# Nanobody mutations at an interface with BamE

The starting design was a 113-residue nanobody (VHH), modelled against the strands and neighbouring loops of outer membrane protein assembly factor BamE from Ignavibacteria.

Target sequence, possibly one domain of the protein: MKVFFIAVLFLSVSLSAQNKITKQEYDSQYDSLLKAKETLLSQKEELKKEINLLEDKKEELEQKLQDCLPSFFIKKYGREIGNRIAAGRVWTGMTEEMLLDSYGKPDKVNRNKEKWGTFAQYYYGKIIFFFRDGKLIEWEEKK

Starting binder: QVQLQESGGGLVQAGGSLRLSCAASGNTSGLYYMGWYRQAPGKEREFVAAIFSRGSTDYADSVKGRFTISRDNAKNTVYLQMNSLKPEDTAVYYCASIFNNYWGQGTQVTVSS

Predicted starting complex, target first:
């Protein structure tokens, strides 16, 4: 139907047809774009709602976690160390377990095991933590 | 893809001094922690000294006050100044980037009594 109409235009009025589309083609394309716009706007609104709900839930869970973490870490490590871990502090001599408890899952862990010692790097964004025999010895920013 | 080349080993009398050098080449951008390790005949390899790119240092108790580690980040070179050498310091000394598992070939240090 549309293909046949276009083919007839090519044969009989080639110069005039090159510069114009039919009113029917324009109206059809306009309707299609309008429906696509409405669909995308609806999807955008659904995604905005989902984002807001997830942000609210994230805040709720973070508050519950923050309320519980100092008590949990104080019970596990004692008052001084437990408070440091809950506050996200780092120090030389902290264990790998303490770092994981404080900072969560690292982006990457590299290990080198030798008979006389173990060596690990923990990556958290731009920061690298260096462990020797399970104890933190230094941390550096990635260059 | 990093090569470590030690130099400066040799024979010295007890009480003498030696300076070891470790030149790094290749992709050196990740060498944050460089160190010296040693192995005497019939013994396990042991830690001697290490230095971070930011300059903080660490030493084995047996060498504190006698050995000084330093680095030149522009030259990608680490140095071990060994003073007041003792016969028990006799070993093959290795430069290493231990976290990346890069090792030099080793250089012999022999301290005669």

Numbering runs sequentially along each chain, without an antibody scheme. All structures were predicted, and effects on binding were judged from those models rather than measured.

The binder's Y32 (CDR1), F52 (CDR2) and F99 (CDR3) surrounded target F130, within a hydrophobic patch that included F119, I128 and I137. Binder Y33 and D58 made polar contacts with target R132, while framework residues Y37, R45 and W103 lay against the target's loop residue W116.

## 1. S53→K and D58→E

In CDR2, S53 grazed target E140 and D58 formed a salt bridge with target R132. The calculation had no real preference, so the starting design was retained. E58 preserved the bridge with a longer side chain, while K53 sat near a like charge, target K143.

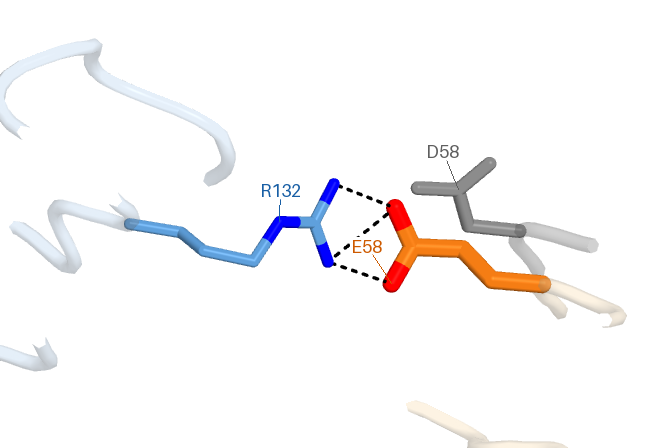
D58→E beside target R132, with the old side chain gray, the new one orange and target residues blue. Dashes in these pictures mark polar contacts in a single prediction; the description keeps to bonds found in a majority of the models.

## 2. S53→G and D58→E

The lightly engaged S53 lost its side chain, and D58, the partner of target R132, was again lengthened. Predicted binding was essentially unchanged, and neither mutation was kept. G53 made a backbone hydrogen bond to target E140 and E58 held the salt bridge, suggesting that either acid suited position 58.

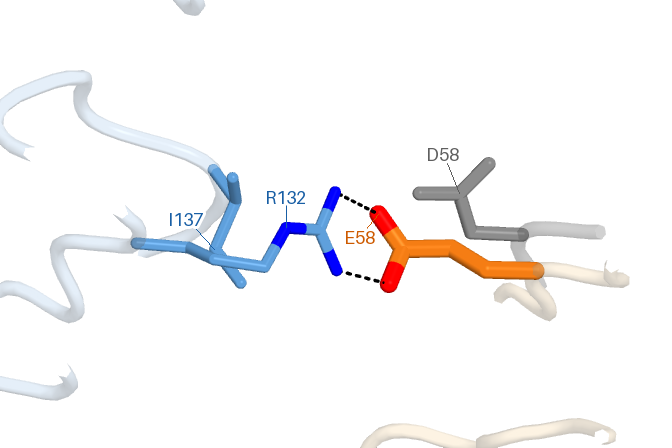
D58→E with target R132 and I137.

## 3. Y33→M and I98→V

Y33 in CDR1 hydrogen-bonded to target R132 and touched I137. I98 in CDR3 rested on target W116 and F119, its backbone bonded to N112. This mutant was expected to be a weaker binder. It could not be placed reliably, leaving the cause unclear.

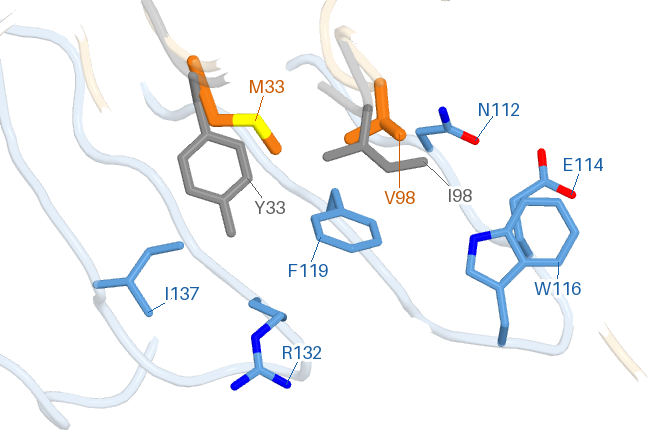
I98→V and Y33→M with target N112, E114, W116, F119, R132 and I137.

## 4. F52→L and R54→G

In CDR2, F52 covered target F130, I137, E138 and E140, and R54 leaned on E140. The calculation disfavored the pair. No dependable binding mode emerged; losing the ring and loosening the loop with glycine were both plausible causes.

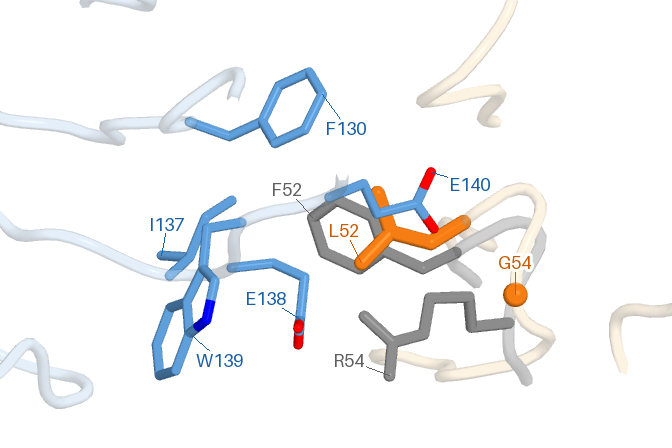
F52→L and R54→G near target F130, I137, E138 and E140.

## 5. Y32→A and I98→V

Y32 touched target I128, F130 and E140 and hydrogen-bonded to the K143 backbone, while I98 met target N112, W116 and F119. Weaker binding was predicted, and the placement was uncertain. I98→V had now appeared in two disfavored mutants, though never alone.

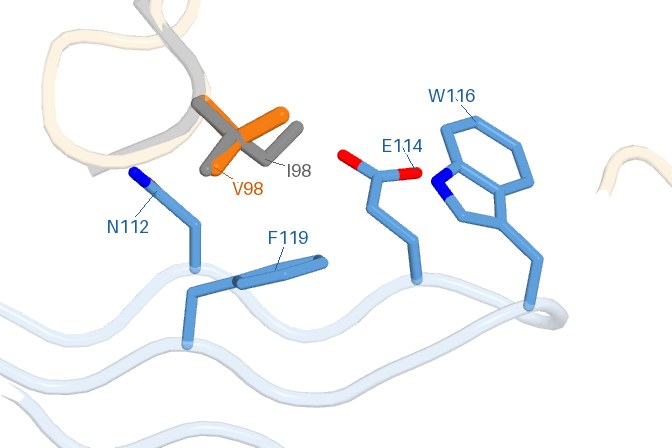
I98→V with target N112, E114, W116 and F119.

## 6. Y32→A and Y33→L

Both CDR1 tyrosines were replaced, Y32 from beside target I128, F130 and E140, and Y33 from beside R132 and I137. The calculation strongly favored this mutant, which became the best design so far.

The binder shifted, with A32 touching target F130 and L33 reaching F119. In the framework, Y37 traded nonpolar contact with target W116 for hydrogen bonds to E114 and W116, and F47 settled against W116. Binder F52 and R54 left target E140. Smaller CDR1 side chains may have allowed a better seating, though neither mutation was tested separately.

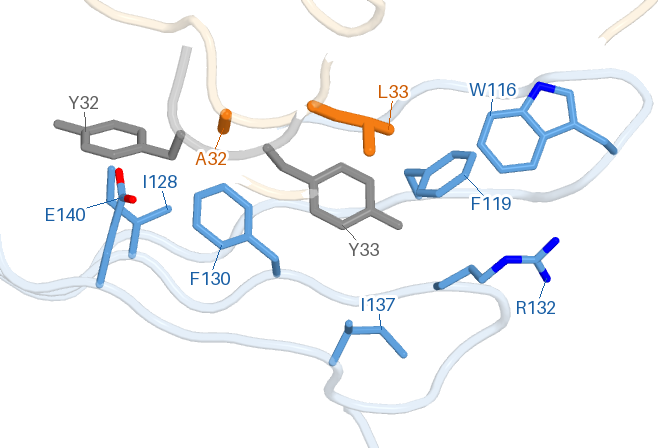
Y32→A and Y33→L near target W116, F119, I128, F130, R132 and I137.

## 7. F52→H and R54→N

In the shifted pose, F52 contacted target F119, F130, I137 and E138, and R54 lay along E138 with a backbone hydrogen bond. The mutant was expected to bind much more weakly. Its position was unresolved, but polar histidine may have been a poor match for the largely hydrophobic surroundings of F52.

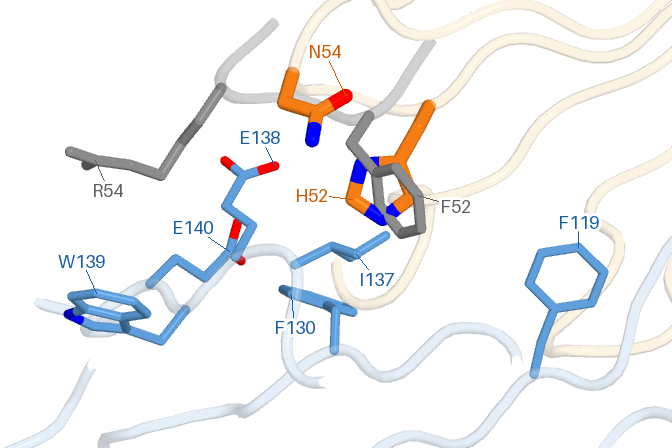
F52→H and R54→N near target F119, F130, I137 and E138.

## 8. F52→I and S56→R

F52 sat on the target's hydrophobic patch, and S56 in CDR2 hydrogen-bonded to target E138 through both backbone and side chain. This combination was heavily disfavored by the calculation and gave no trustworthy complex. Isoleucine lacks a flat ring, and arginine, despite its complementary charge, may have been too large to replace serine.

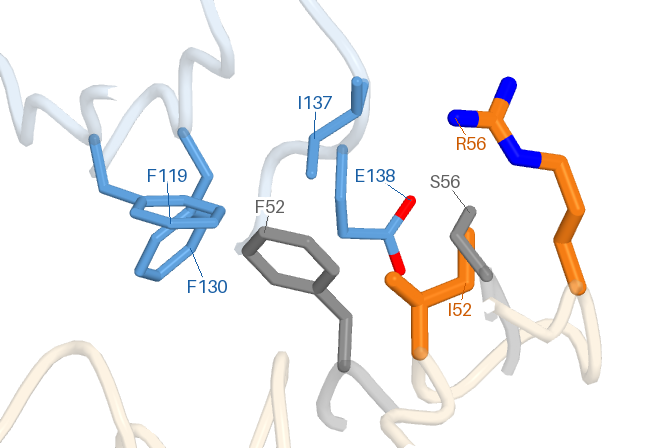
F52→I and S56→R with target F119, F130, I137 and E138.

## 9. L33→I and F99→L

L33 touched target F119, and F99 lay among target N112, F119, Q121 and F130. The prediction was for a weaker binder. The pose moved again: I33 added contact with target F130, while L99 left it and reached R111 and A120. Binder Y37 lost its hydrogen bonds to target E114 and W116, which may have outweighed the new packing.

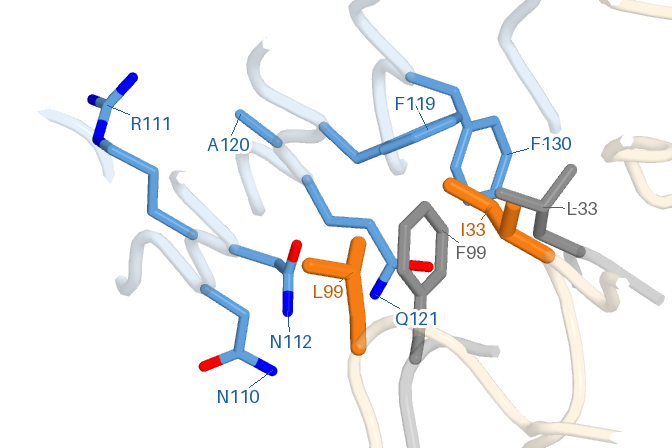
F99→L and L33→I near target N112, F119, Q121 and F130.

## 10. A32→Y and R54→F

A32 touched only target F130, and R54 was engaged with target E138. Expected to be a stronger binder, this mutant took over as the best design so far.

The restored Y32 reached target I128 as well as F130, and F54 spread over F130, I137, E138 and E140. Binder F52 withdrew from F130 and E138, and S53 lost a hydrogen bond to target E140. Together, the two rings probably covered the hydrophobic patch more fully.

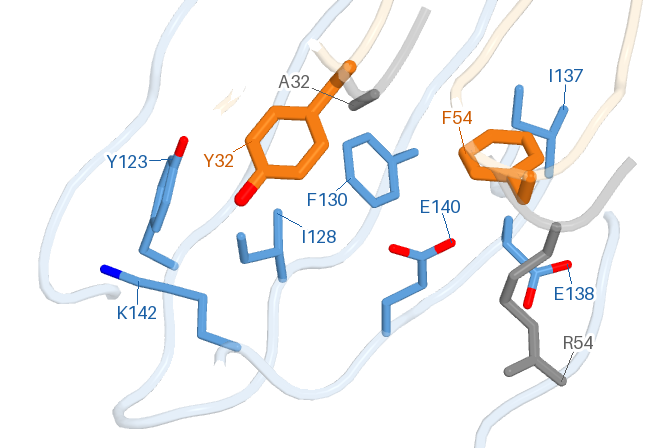
R54→F and A32→Y near target I128, F130, I137, E138 and E140.

## 11. Y32→F and A50→V

Y32 lay against target I128 and F130, and A50 in CDR2 against target W116. Predicted binding fell sharply. Both replacements kept those partners, but binder L33 and D58 lost W116, and F54 lost target E140. Valine may have crowded the tryptophan, although the missing tyrosine hydroxyl could also have mattered.

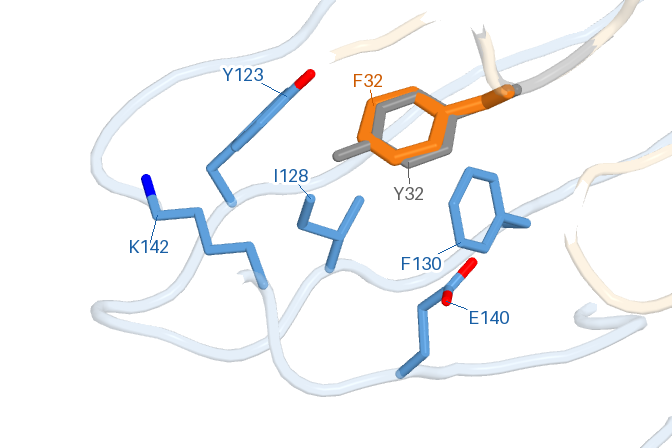
Y32→F with target Y123, I128, F130, E140 and K142.

## 12. L33→Y and I98→N

L33 contacted target W116 and F119, while I98 touched E114 and W116 and bonded to N112 through its backbone. The calculation strongly disfavored the mutant and found no convincing placement. Tyrosine may have been too bulky for the shifted pose, or asparagine too polar beside the tryptophan.

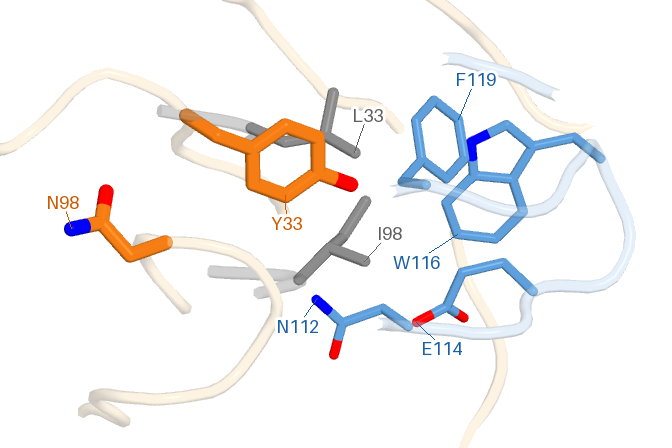
L33→Y and I98→N with target N112, E114, W116 and F119.

## 13. F52→L and S53→R

F52 now rested on target F119 and I137, with S53 only brushing E140. A much weaker binder was predicted. With no reliable pose, the reason remained open, though every mutant with a smaller residue at position 52 had been disfavored.

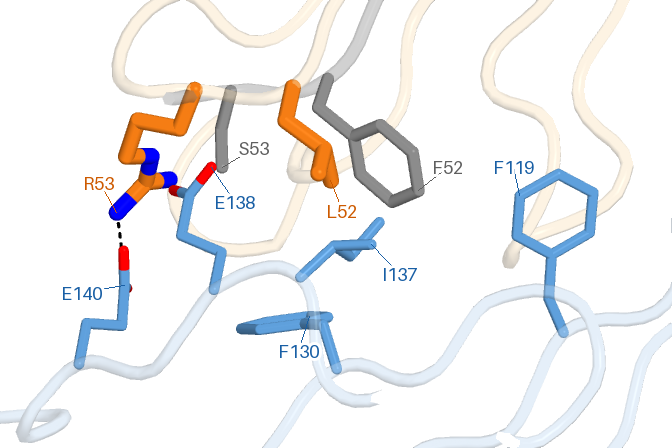
F52→L and S53→R near target F119, I137 and E140.

## 14. F52→W and F54→W

F52 touched target F119 and I137, and F54 covered target F130, I137, E138 and E140. The calculation rated the mutant about level with the best design so far, which stayed in place. Both tryptophans kept the same partners; binder S53 regained its hydrogen bond to target E140, but L33 lost F119. Larger rings apparently fitted without adding an advantage.

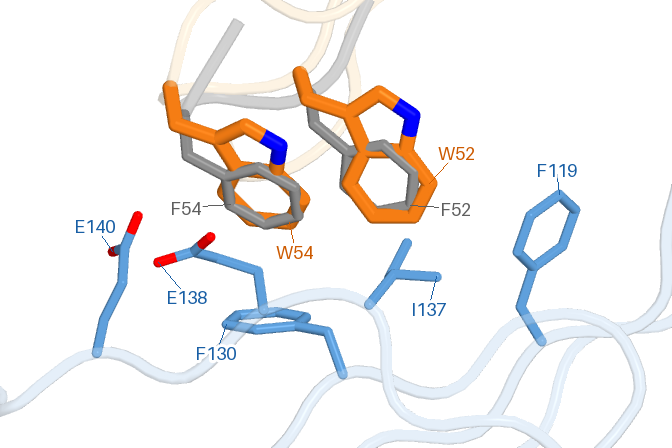
F54→W and F52→W with target F119, F130, I137, E138 and E140.

## 15. I98→D and F99→Y

In CDR3, I98 met target N112, E114 and W116, and F99 met N112, F119 and Q121. This pair was expected to weaken binding greatly. The model was too uncertain to show contacts, but aspartate would have brought a negative charge near target E114 and removed hydrophobic cover from W116.

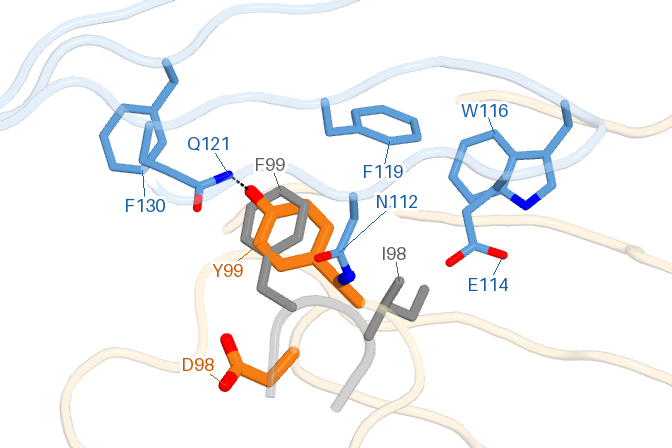
F99→Y and I98→D near target N112, E114, W116, F119 and Q121.

## 16. I98→L and F99→L

Leucine replaced both I98, beside target N112, E114 and W116, and F99, beside N112, F119 and Q121. The result was strongly disfavored by the calculation. L98 retained only W116, losing the backbone bond to N112, and L99 no longer reached F119. Binder L33 also left target W116. Shape appeared to matter here beyond hydrophobicity.

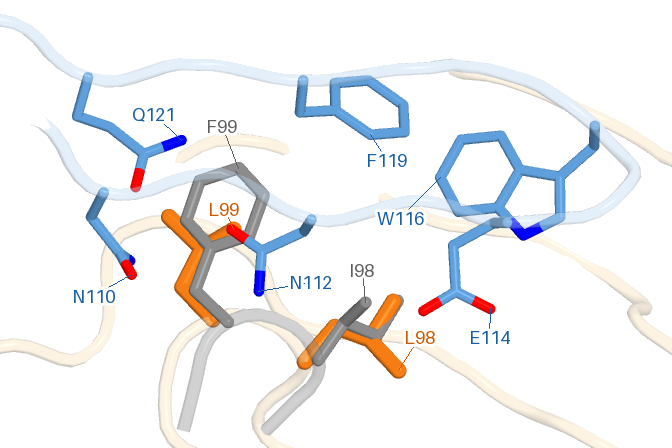
F99→L and I98→L near target N112, E114, W116, F119 and Q121.

## 17. D58→S and F99→N

D58 touched target W116 and formed the salt bridge with R132, while F99 lay against N112, F119 and Q121. Far weaker binding was expected. S58 stayed against W116 but offered R132 only a hydrogen bond. N99 gave up the ring's contacts for a backbone hydrogen bond to target N110, and binder F54 lost target E140. The new polar contacts probably could not replace the charge pair and aromatic packing.

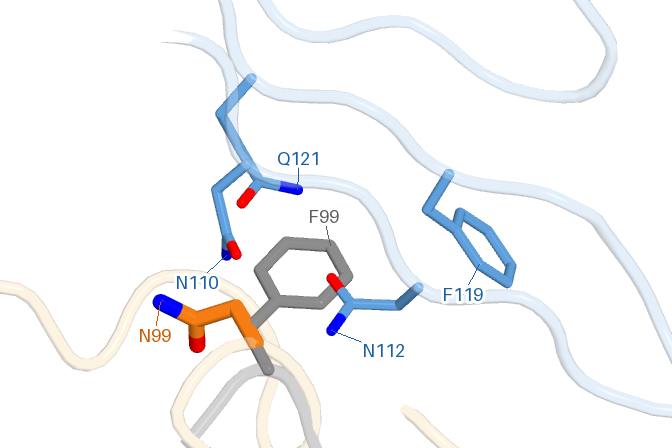
F99→N with target N110, N112, F119 and Q121.

## The resulting design

Mutant 10 was the best overall. With Y32 restored, it differed from the start only by Y33→L and R54→F. It was expected to be a much stronger binder, although its interface was predicted with only moderate confidence.

Final binder: QVQLQESGGGLVQAGGSLRLSCAASGNTSGLYLMGWYRQAPGKEREFVAAIFSFGSTDYADSVKGRFTISRDNAKNTVYLQMNSLKPEDTAVYYCASIFNNYWGQGTQVTVSS

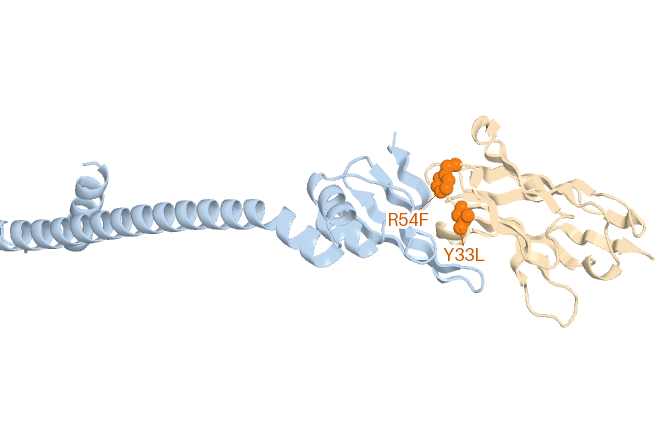
The whole final complex, with the target pale blue, the binder pale orange and side chains that differ from the start as orange spheres.

## What this target wants from a binder

The predictions favored hydrophobic cover across the target's strands: binder Y32 on I128 and F130, L33 on W116 and F119, and aromatic rings at 52 and 54 around I137. Phenylalanines there did about as well as tryptophans. In CDR3, they favored keeping I98 against target W116, its backbone bonded to N112, and F99 against F119 and Q121.

Binder F47 and the small A50 also bordered target W116, with Y37 hydrogen-bonded to it and to E114. Position 58 suited an acid paired with target R132, and glutamate served as well as aspartate in the starting design.

The calculation disfavored mutants with a smaller residue at 52, valine at 50, or any tested replacement of I98 or F99. Because mutations always came in pairs, these cautions are inferences rather than isolated effects.